User: A tryptophan sits beside a glycine on one helix of my target, a PTS EIIB type-3 domain-containing protein from Lactobacillaceae. What suits a surface like that?

The target sequence is: MLFYKYQLSTGDAIMKNVLLVCGQGISSQLFLGEAKRTAETQRVPLHFSATSLMEVTPELLAEQDLVLLAPQVAYQAKMRAKIGDQVQTAPIPNDIYGWLNSQALVKYACHQLNFAPAAVTVAY

The starting 63-residue minibinder is: PEEDKKEKEEALKTFKEIFAKREKAFEKIESSGSSSKEDKERIKIWFQVLQENIKFIEKDMKD

Predicted structure:
Amino acid sequence: MLFYKYQLSTGDAIMKNVLLVCGQGISSQLFLGEAKRTAETQRVPLHFSATSLMEVTPELLAEQDLVLLAPQVAYQAKMRAKIGDQVQTAPIPNDIYGWLNSQALVKYACHQLNFAPAAVTVAY
Amino acid sequence: PEEDKKEKEEALKTFKEIFAKREKAFEKIESSGSSSKEDKERIKIWFQVLQENIKFIEKDMKD
Repeated sequence: MLFYKYQLSTGDAIMKNVLLVCGQGISSQLFLGEAKRTAETQRVPLHFSATSLMEVTPELLAEQDLVLLAPQVAYQAKMRAKIGDQVQTAPIPNDIYGWLNSQALVKYACHQLNFAPAAVTVAY
Repeated sequence: PEEDKKEKEEALKTFKEIFAKREKAFEKIESSGSSSKEDKERIKIWFQVLQENIKFIEKDMKD
């Protein structure tokens, strides 16, 4: 019986930090804002942030659970490998990025983190 | 380098297809006269995003 579903959606879930690494421009701000709204609305425990590749630092990466790369960044094989050595990294699928599909982006991030809903089953 | 070129070509195909689909939908919305100012601005930014990515990839950048 799942009468404890309330516990599944509470702040007991572990927040995961997801960094979008994009090129310069307004597109990252739009996509970031929609992703944050989607995560809040669906009560998915993801904290989204965004930065440009030039502003990536080891200190910033140390705070992240997942880095998602825009297509422009994903093709830079050496930098992609360097980031991936420090933190889990994946390219944003071209169709998700091309449509700026924030709902698909949130789902993609969850799949990359192998994230399951927080299910607290209390053994008496 | 061959895998990078293949990935770039796939991305170009995807973005150009999305651009063409969105362009047709936008023309239909514009002809209806019902779209809001906010919707028009969002679509304009979205076209800029696609164009920037297409231009970037076409410049034969590899890293």

Expert: Every structure and binding effect here is computed, and none is measured. The starting design has no reliable docking position, so its residues have no known contacts. Swaps are always in the binder, and each variant is built on and compared with the best design so far.

User: What about K8V and K21W in the binder's first helix, with R42M in its second?

Expert: Together they are predicted to impair binding. The binder's placement stays uncertain, so contacts offer no explanation.

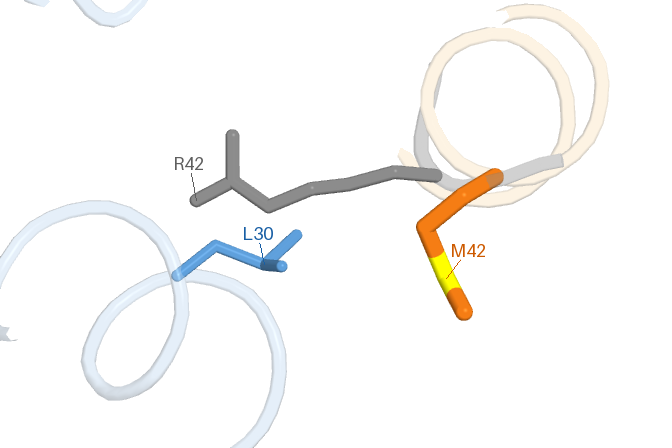
R42M near target Leu30, with the old binder overlaid on the new pose; old side chains are gray, new ones orange and target residues blue. Throughout, dashed lines are the polar contacts of just the one model drawn; the description keeps to bonds found in a majority of the models.

User: And A11Y, in the first helix?

Expert: This swap is predicted to be harmful. It adds considerable bulk, but without a dependable pose the cause is unclear.

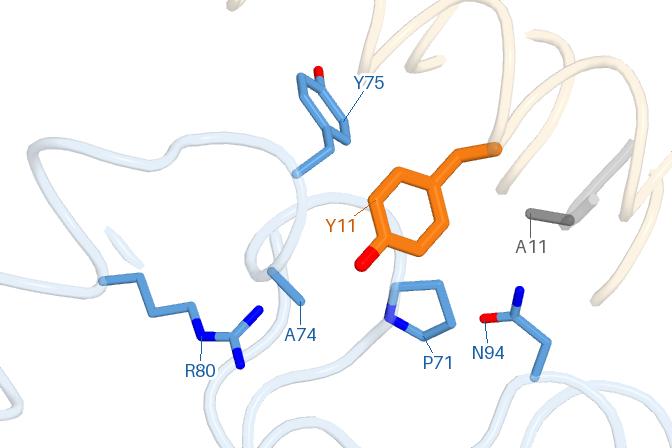
A11Y with target Pro71, Ala74, Tyr75, Arg80 and Asn94.

User: How do F15E, I18E and R22A fare on that helix?

Expert: The trio is predicted to impair binding, and docking remains unresolved. Trading hydrophobic side chains for charged ones may remove useful surface.

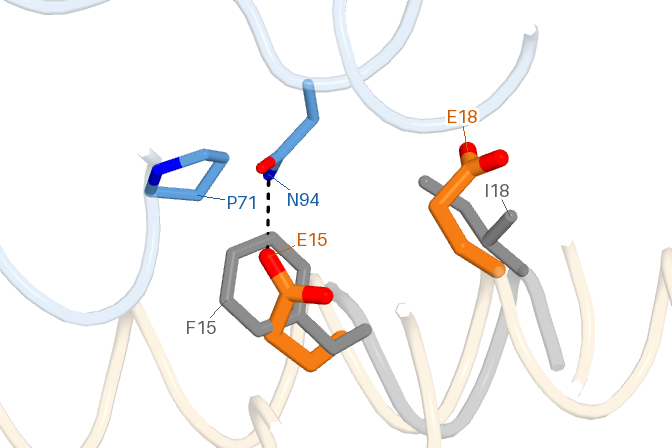
F15E and I18E near target Pro71 and Asn94, with the old binder overlaid on the new pose.

User: Suppose K8W is paired with W46F, one on each helix.

Expert: The pair is predicted to be harmless, with no real gain, and is not kept. Contacts do emerge: binder Trp8 lies against target Tyr75 and Gln76 and hydrogen-bonds to the Tyr75 backbone, while binder Phe46 meets target Leu30 and Leu100.

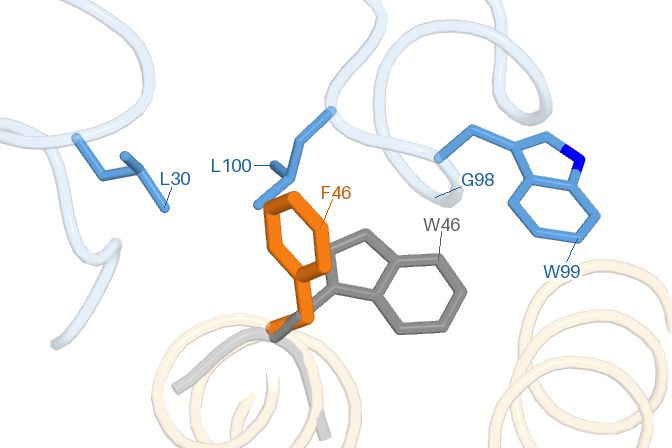
W46F with target Leu30, Gly98, Trp99 and Leu100.

User: What about W46I and V49H, both in the second helix?

Expert: They are predicted to improve binding, giving a new best design so far. Binder His49 nestles against target Ser27, Tyr97 and Leu100, hydrogen-bonding to Ser27 and the Tyr97 backbone. Binder Ile46 just grazes target Gly98, Trp99 and Leu100. A ring that both packs and hydrogen-bonds plausibly fixes the helix in place, though neither swap is tested alone.

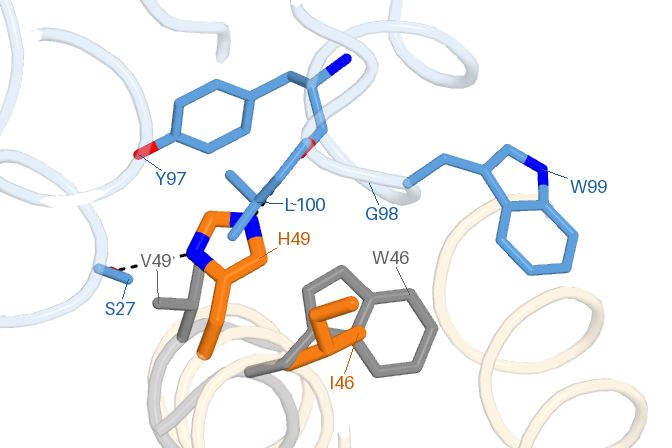
V49H and W46I with target Ser27, Tyr97, Gly98, Trp99 and Leu100.

User: Binder Phe56 now rests on target Gln72. What does F56E do?

Expert: It is predicted to leave binding about the same and is set aside. Glutamate also reaches Gln72, suggesting that this polar neighbor needs no aromatic partner.

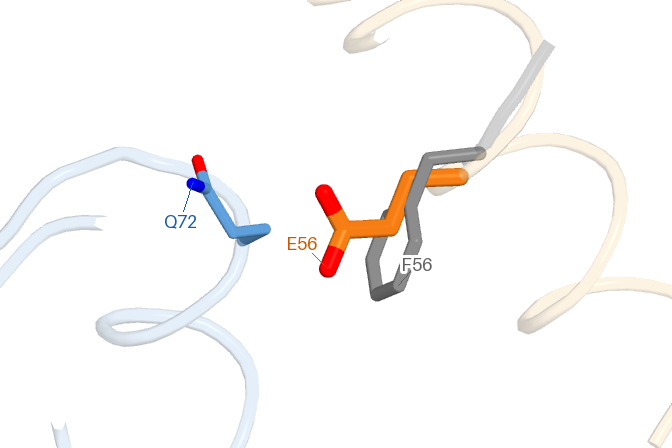
F56E with target Gln72.

User: Binder Ala25, in the first helix, makes no lasting contact. What happens with A25I?

Expert: Binding is predicted to improve greatly, and the swap stays. Isoleucine reaches target Trp99, whose broad ring suits a hydrophobic partner. Binder Arg22 leaves that ring, while binder Ile46, His49 and Arg42 gain packing against target Trp99, Gly98 and Glu34, respectively. The benefit may therefore come partly from reseating the interface.

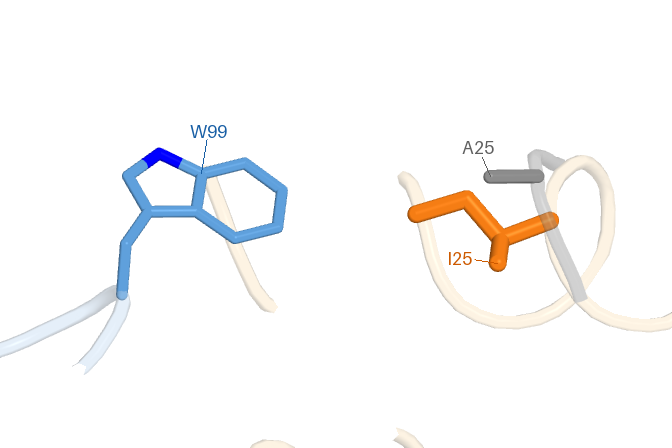
A25I with target Trp99.

User: How about T14S? Binder Thr14 lies against target Asn94 and Asp95.

Expert: That is predicted to be very harmful. Serine only brushes those residues, and binder Arg42 loses its packing against target Glu34. Serine keeps the hydroxyl but lacks the methyl, so threonine's shape probably matters even beside polar partners.

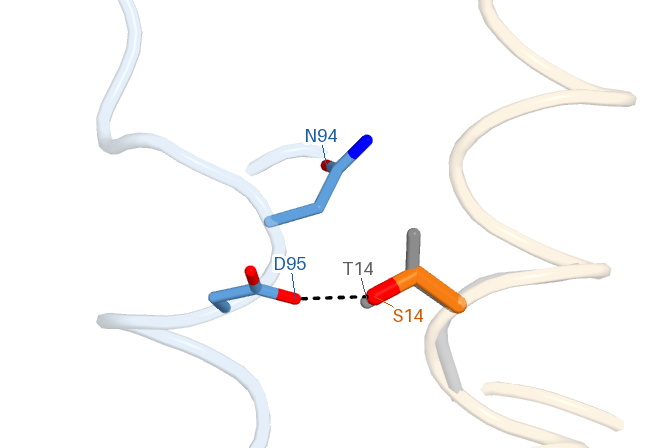
T14S with target Asn94 and Asp95.

User: Consider K8V, R22I and F56E. Binder Lys8 touches target Tyr75, binder Arg22 has no persistent partner, and binder Phe56 meets target Gln72.

Expert: The combination is predicted to impair binding. Binder Val8 still touches Tyr75, but Glu56 hardly reaches Gln72. Binder Ile22 gains target Trp99 as Ile25 loses it, and packing by binder Arg42 on target Glu34 and Ile46 on target Leu100 disappears. No single swap can be blamed.

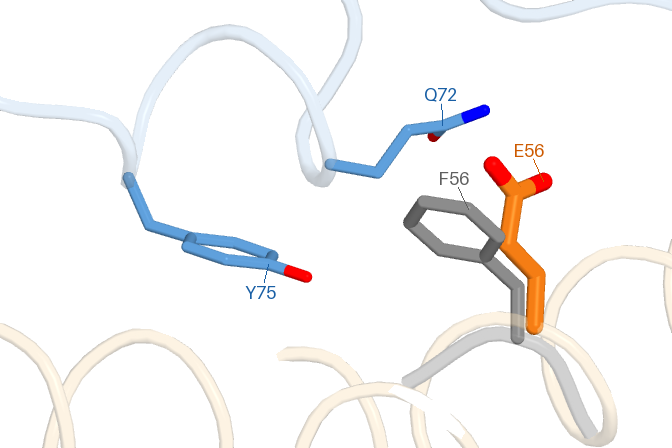
F56E with target Gln72 and Tyr75.

User: What of L50M, I57L and D60G in the second helix? Binder Leu50 covers target Gly98, while binder Ile57 contacts target Tyr75 and Asp60 skims it.

Expert: A large loss of binding is predicted. Binder Met50 keeps Gly98, Leu57 touches target Gln72 and Tyr75, and Gly60 has no steady partner. Despite new hydrogen bonds elsewhere, binder Thr14 loses target Asp95, and binder Arg42 loses its hydrogen bond to the target's Leu100 backbone. Glycine may loosen the helix, but its effect is not isolated.

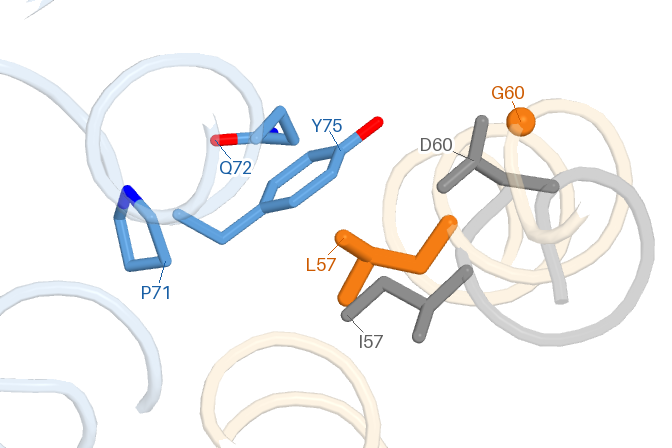
I57L and D60G with target Pro71, Gln72 and Tyr75.

User: And E7D, K8P and R42Q? Binder Glu7 grazes target Ala74, Tyr75 and Arg80, and binder Lys8 leans on Tyr75. Binder Arg42 forms a salt bridge with target Glu34 and hydrogen-bonds to the Leu100 backbone.

Expert: These are predicted to impair binding severely. The pose shifts, and binder Asp7 and Gln42 hold no stable contacts, although Pro8 still meets Tyr75. Binder Ile25 loses target Trp99, and binder Ile45 loses target Ile26 and Ser27. Glutamine cannot form the salt bridge and proline disrupts helices, so either could contribute.

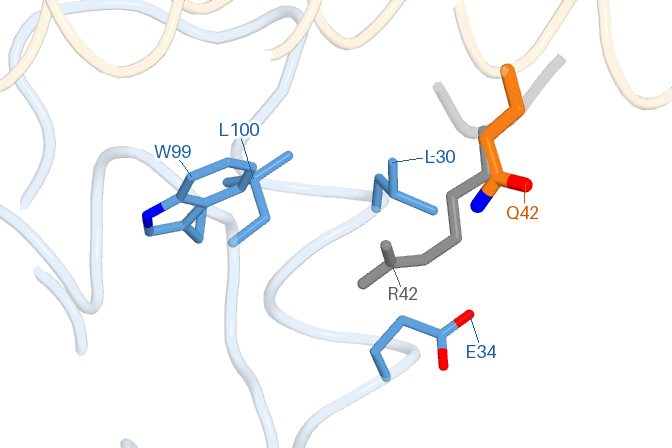
R42Q with target Leu30, Glu34, Trp99 and Leu100.

User: Take R22I, L50V and F56E. Binder Arg22 has no regular partner, Leu50 sits over target Gly98, and Phe56 touches target Gln72.

Expert: This variant is predicted to be helpful and becomes the best design so far. Binder Ile22 takes over target Trp99 from Ile25, Val50 stays on Gly98, and Glu56 has no consistent contact. The earlier variant with R22I and F56E carried K8V instead of L50V, so keeping Lys8, gaining Val50, or both make the difference. Glycine has no side chain, and compact valine may let the helices sit closer.

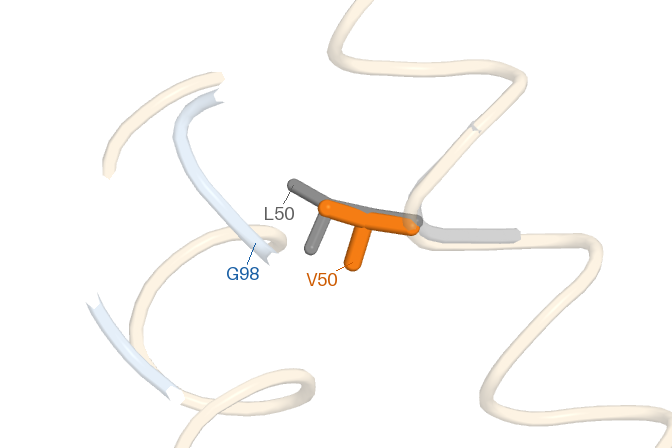
L50V with target Gly98.

User: What about E7K, I18E and K21Y? Binder Glu7 contacts target Tyr75, Ile18 spans target Gly98 and Trp99, and Lys21 lies along Trp99.

Expert: The set is predicted to be very harmful, and the binder no longer docks reliably. Placing glutamate against a nonpolar patch is a plausible cause, though the other swaps may share responsibility.

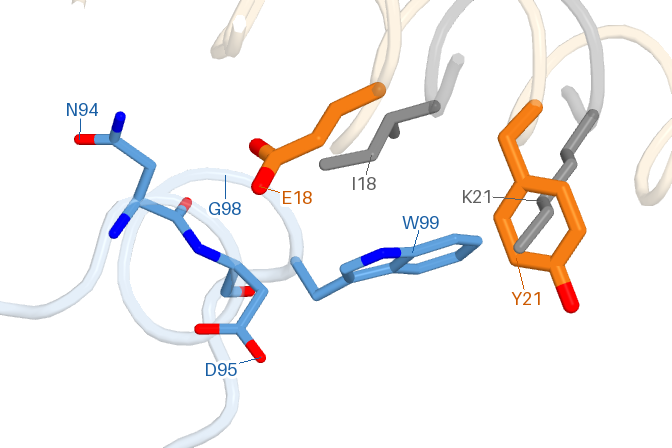
I18E and K21Y with target Asn94, Asp95, Gly98 and Trp99.

User: How do D4L, F15Y and R42F compare? Binder Asp4 lightly touches target Tyr75 and Ala77, and Phe15 fits among target Pro71, Asn94, Tyr97 and Gly98. Binder Arg42 still bonds to target Glu34 and Leu100.

Expert: They are predicted to impair binding. Binder Leu4 settles against Tyr75, but Tyr15 loses Pro71 and Tyr97, and Phe42 exchanges arginine's polar bonds for contact with target Leu30. The added hydroxyl may fit poorly, or the missing salt bridge may dominate.

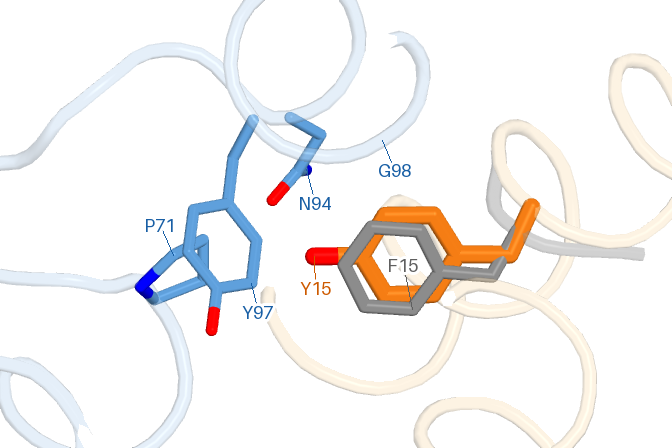
F15Y with target Pro71, Asn94, Tyr97 and Gly98.

User: And E7R, I57L and D60L? Binder Glu7 and Ile57 both rest against target Tyr75, which binder Asp60 only just reaches.

Expert: Together they are predicted to improve binding, and all are kept. Binder Arg7 stays on Tyr75, Leu57 has no steady contact, and Leu60 meets target Gln72. Binder Asp4 now lies against Tyr75, hydrogen-bonds to the target's Ala77 backbone and forms a salt bridge with target Arg80. Reversing the charge at position 7 may help the nearby aspartate settle, but the credit belongs to the set.

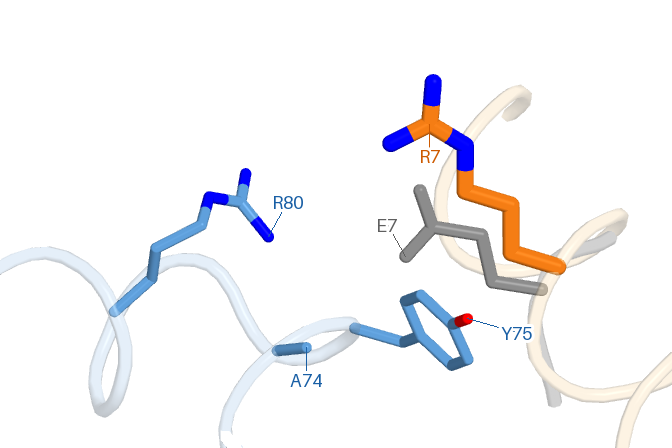
E7R with target Ala74, Tyr75 and Arg80.

User: What about L12Y, T14S and F15A? Binder Leu12 has no lasting contact, Thr14 meets target Asn94 and Asp95, and Phe15 touches target Pro71, Asn94, Tyr97 and Gly98.

Expert: This variant is predicted to impair binding sharply. Binder Tyr12 and Ala15 find no stable partners, and Ser14 keeps only Asn94. Binder Asp4 and Lys8 also lose hydrogen bonds to the target's Tyr75 to Ala77 stretch. T14S is already predicted to be harmful alone, and removing the phenyl ring probably leaves a gap.

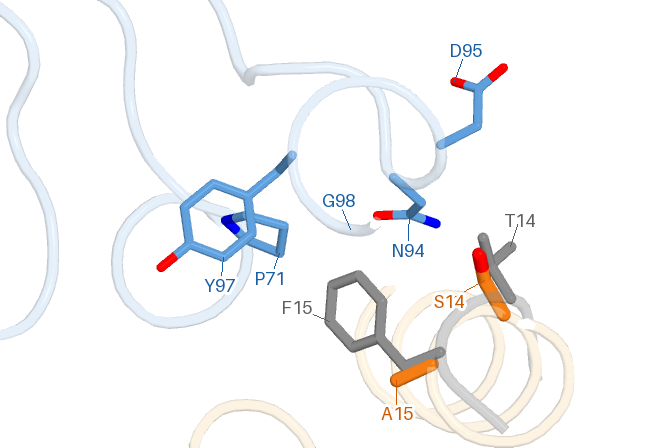
F15A and T14S with target Pro71, Asn94, Asp95, Tyr97 and Gly98.

User: Which design comes out best overall?

Expert: The one carrying E7R, R22I, A25I, W46I, V49H, L50V, F56E, I57L and D60L. It has a confidently modelled interface and is predicted to bind far better than the start.

Its sequence is: PEEDKKRKEEALKTFKEIFAKIEKIFEKIESSGSSSKEDKERIKIIFQHVQENIKELEKLMKD

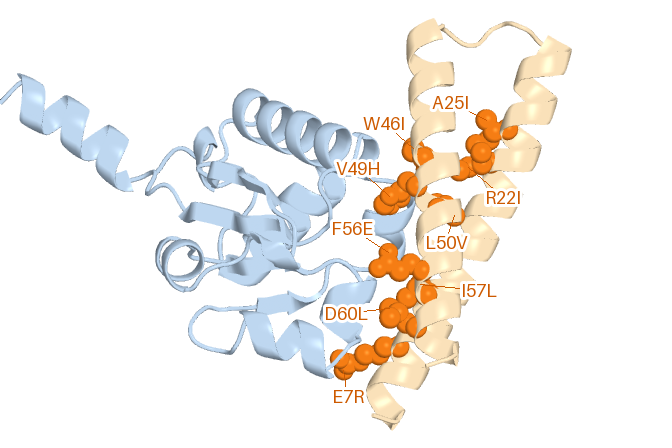
The final complex, with the target pale blue, the binder pale orange and side chains that differ from the start as orange spheres.

User: So what does this target want from a binder?

Expert: The predictions favor nonpolar cover over target Gly98 and Trp99, supplied by binder Ile18, Ile22, Ile46, Val50 and the long chain of Lys21. Isoleucine at binder position 25 brings a large predicted gain, although its own contact does not persist. Nearby, they favor threonine at 14 against target Asn94 and Asp95, phenylalanine at 15 between target Pro71 and Tyr97, and Ile45 against target Ile26, Ser27 and Leu30.

Polar bonds complete the fit: binder His49 with target Ser27 and Tyr97, Arg42 with target Glu34 and Leu100, Asp4 with target Ala77 and Arg80, and Lys8 with target Tyr75 and Gln76. Binder position 56 accepts either phenylalanine or glutamate.

The predictions most clearly disfavor serine at 14 and, in the starting design, tyrosine at 11. On evidence from combined swaps only, they also argue against glutamate at 18, replacing Phe15 or Arg42, and putting proline or glycine into the helices.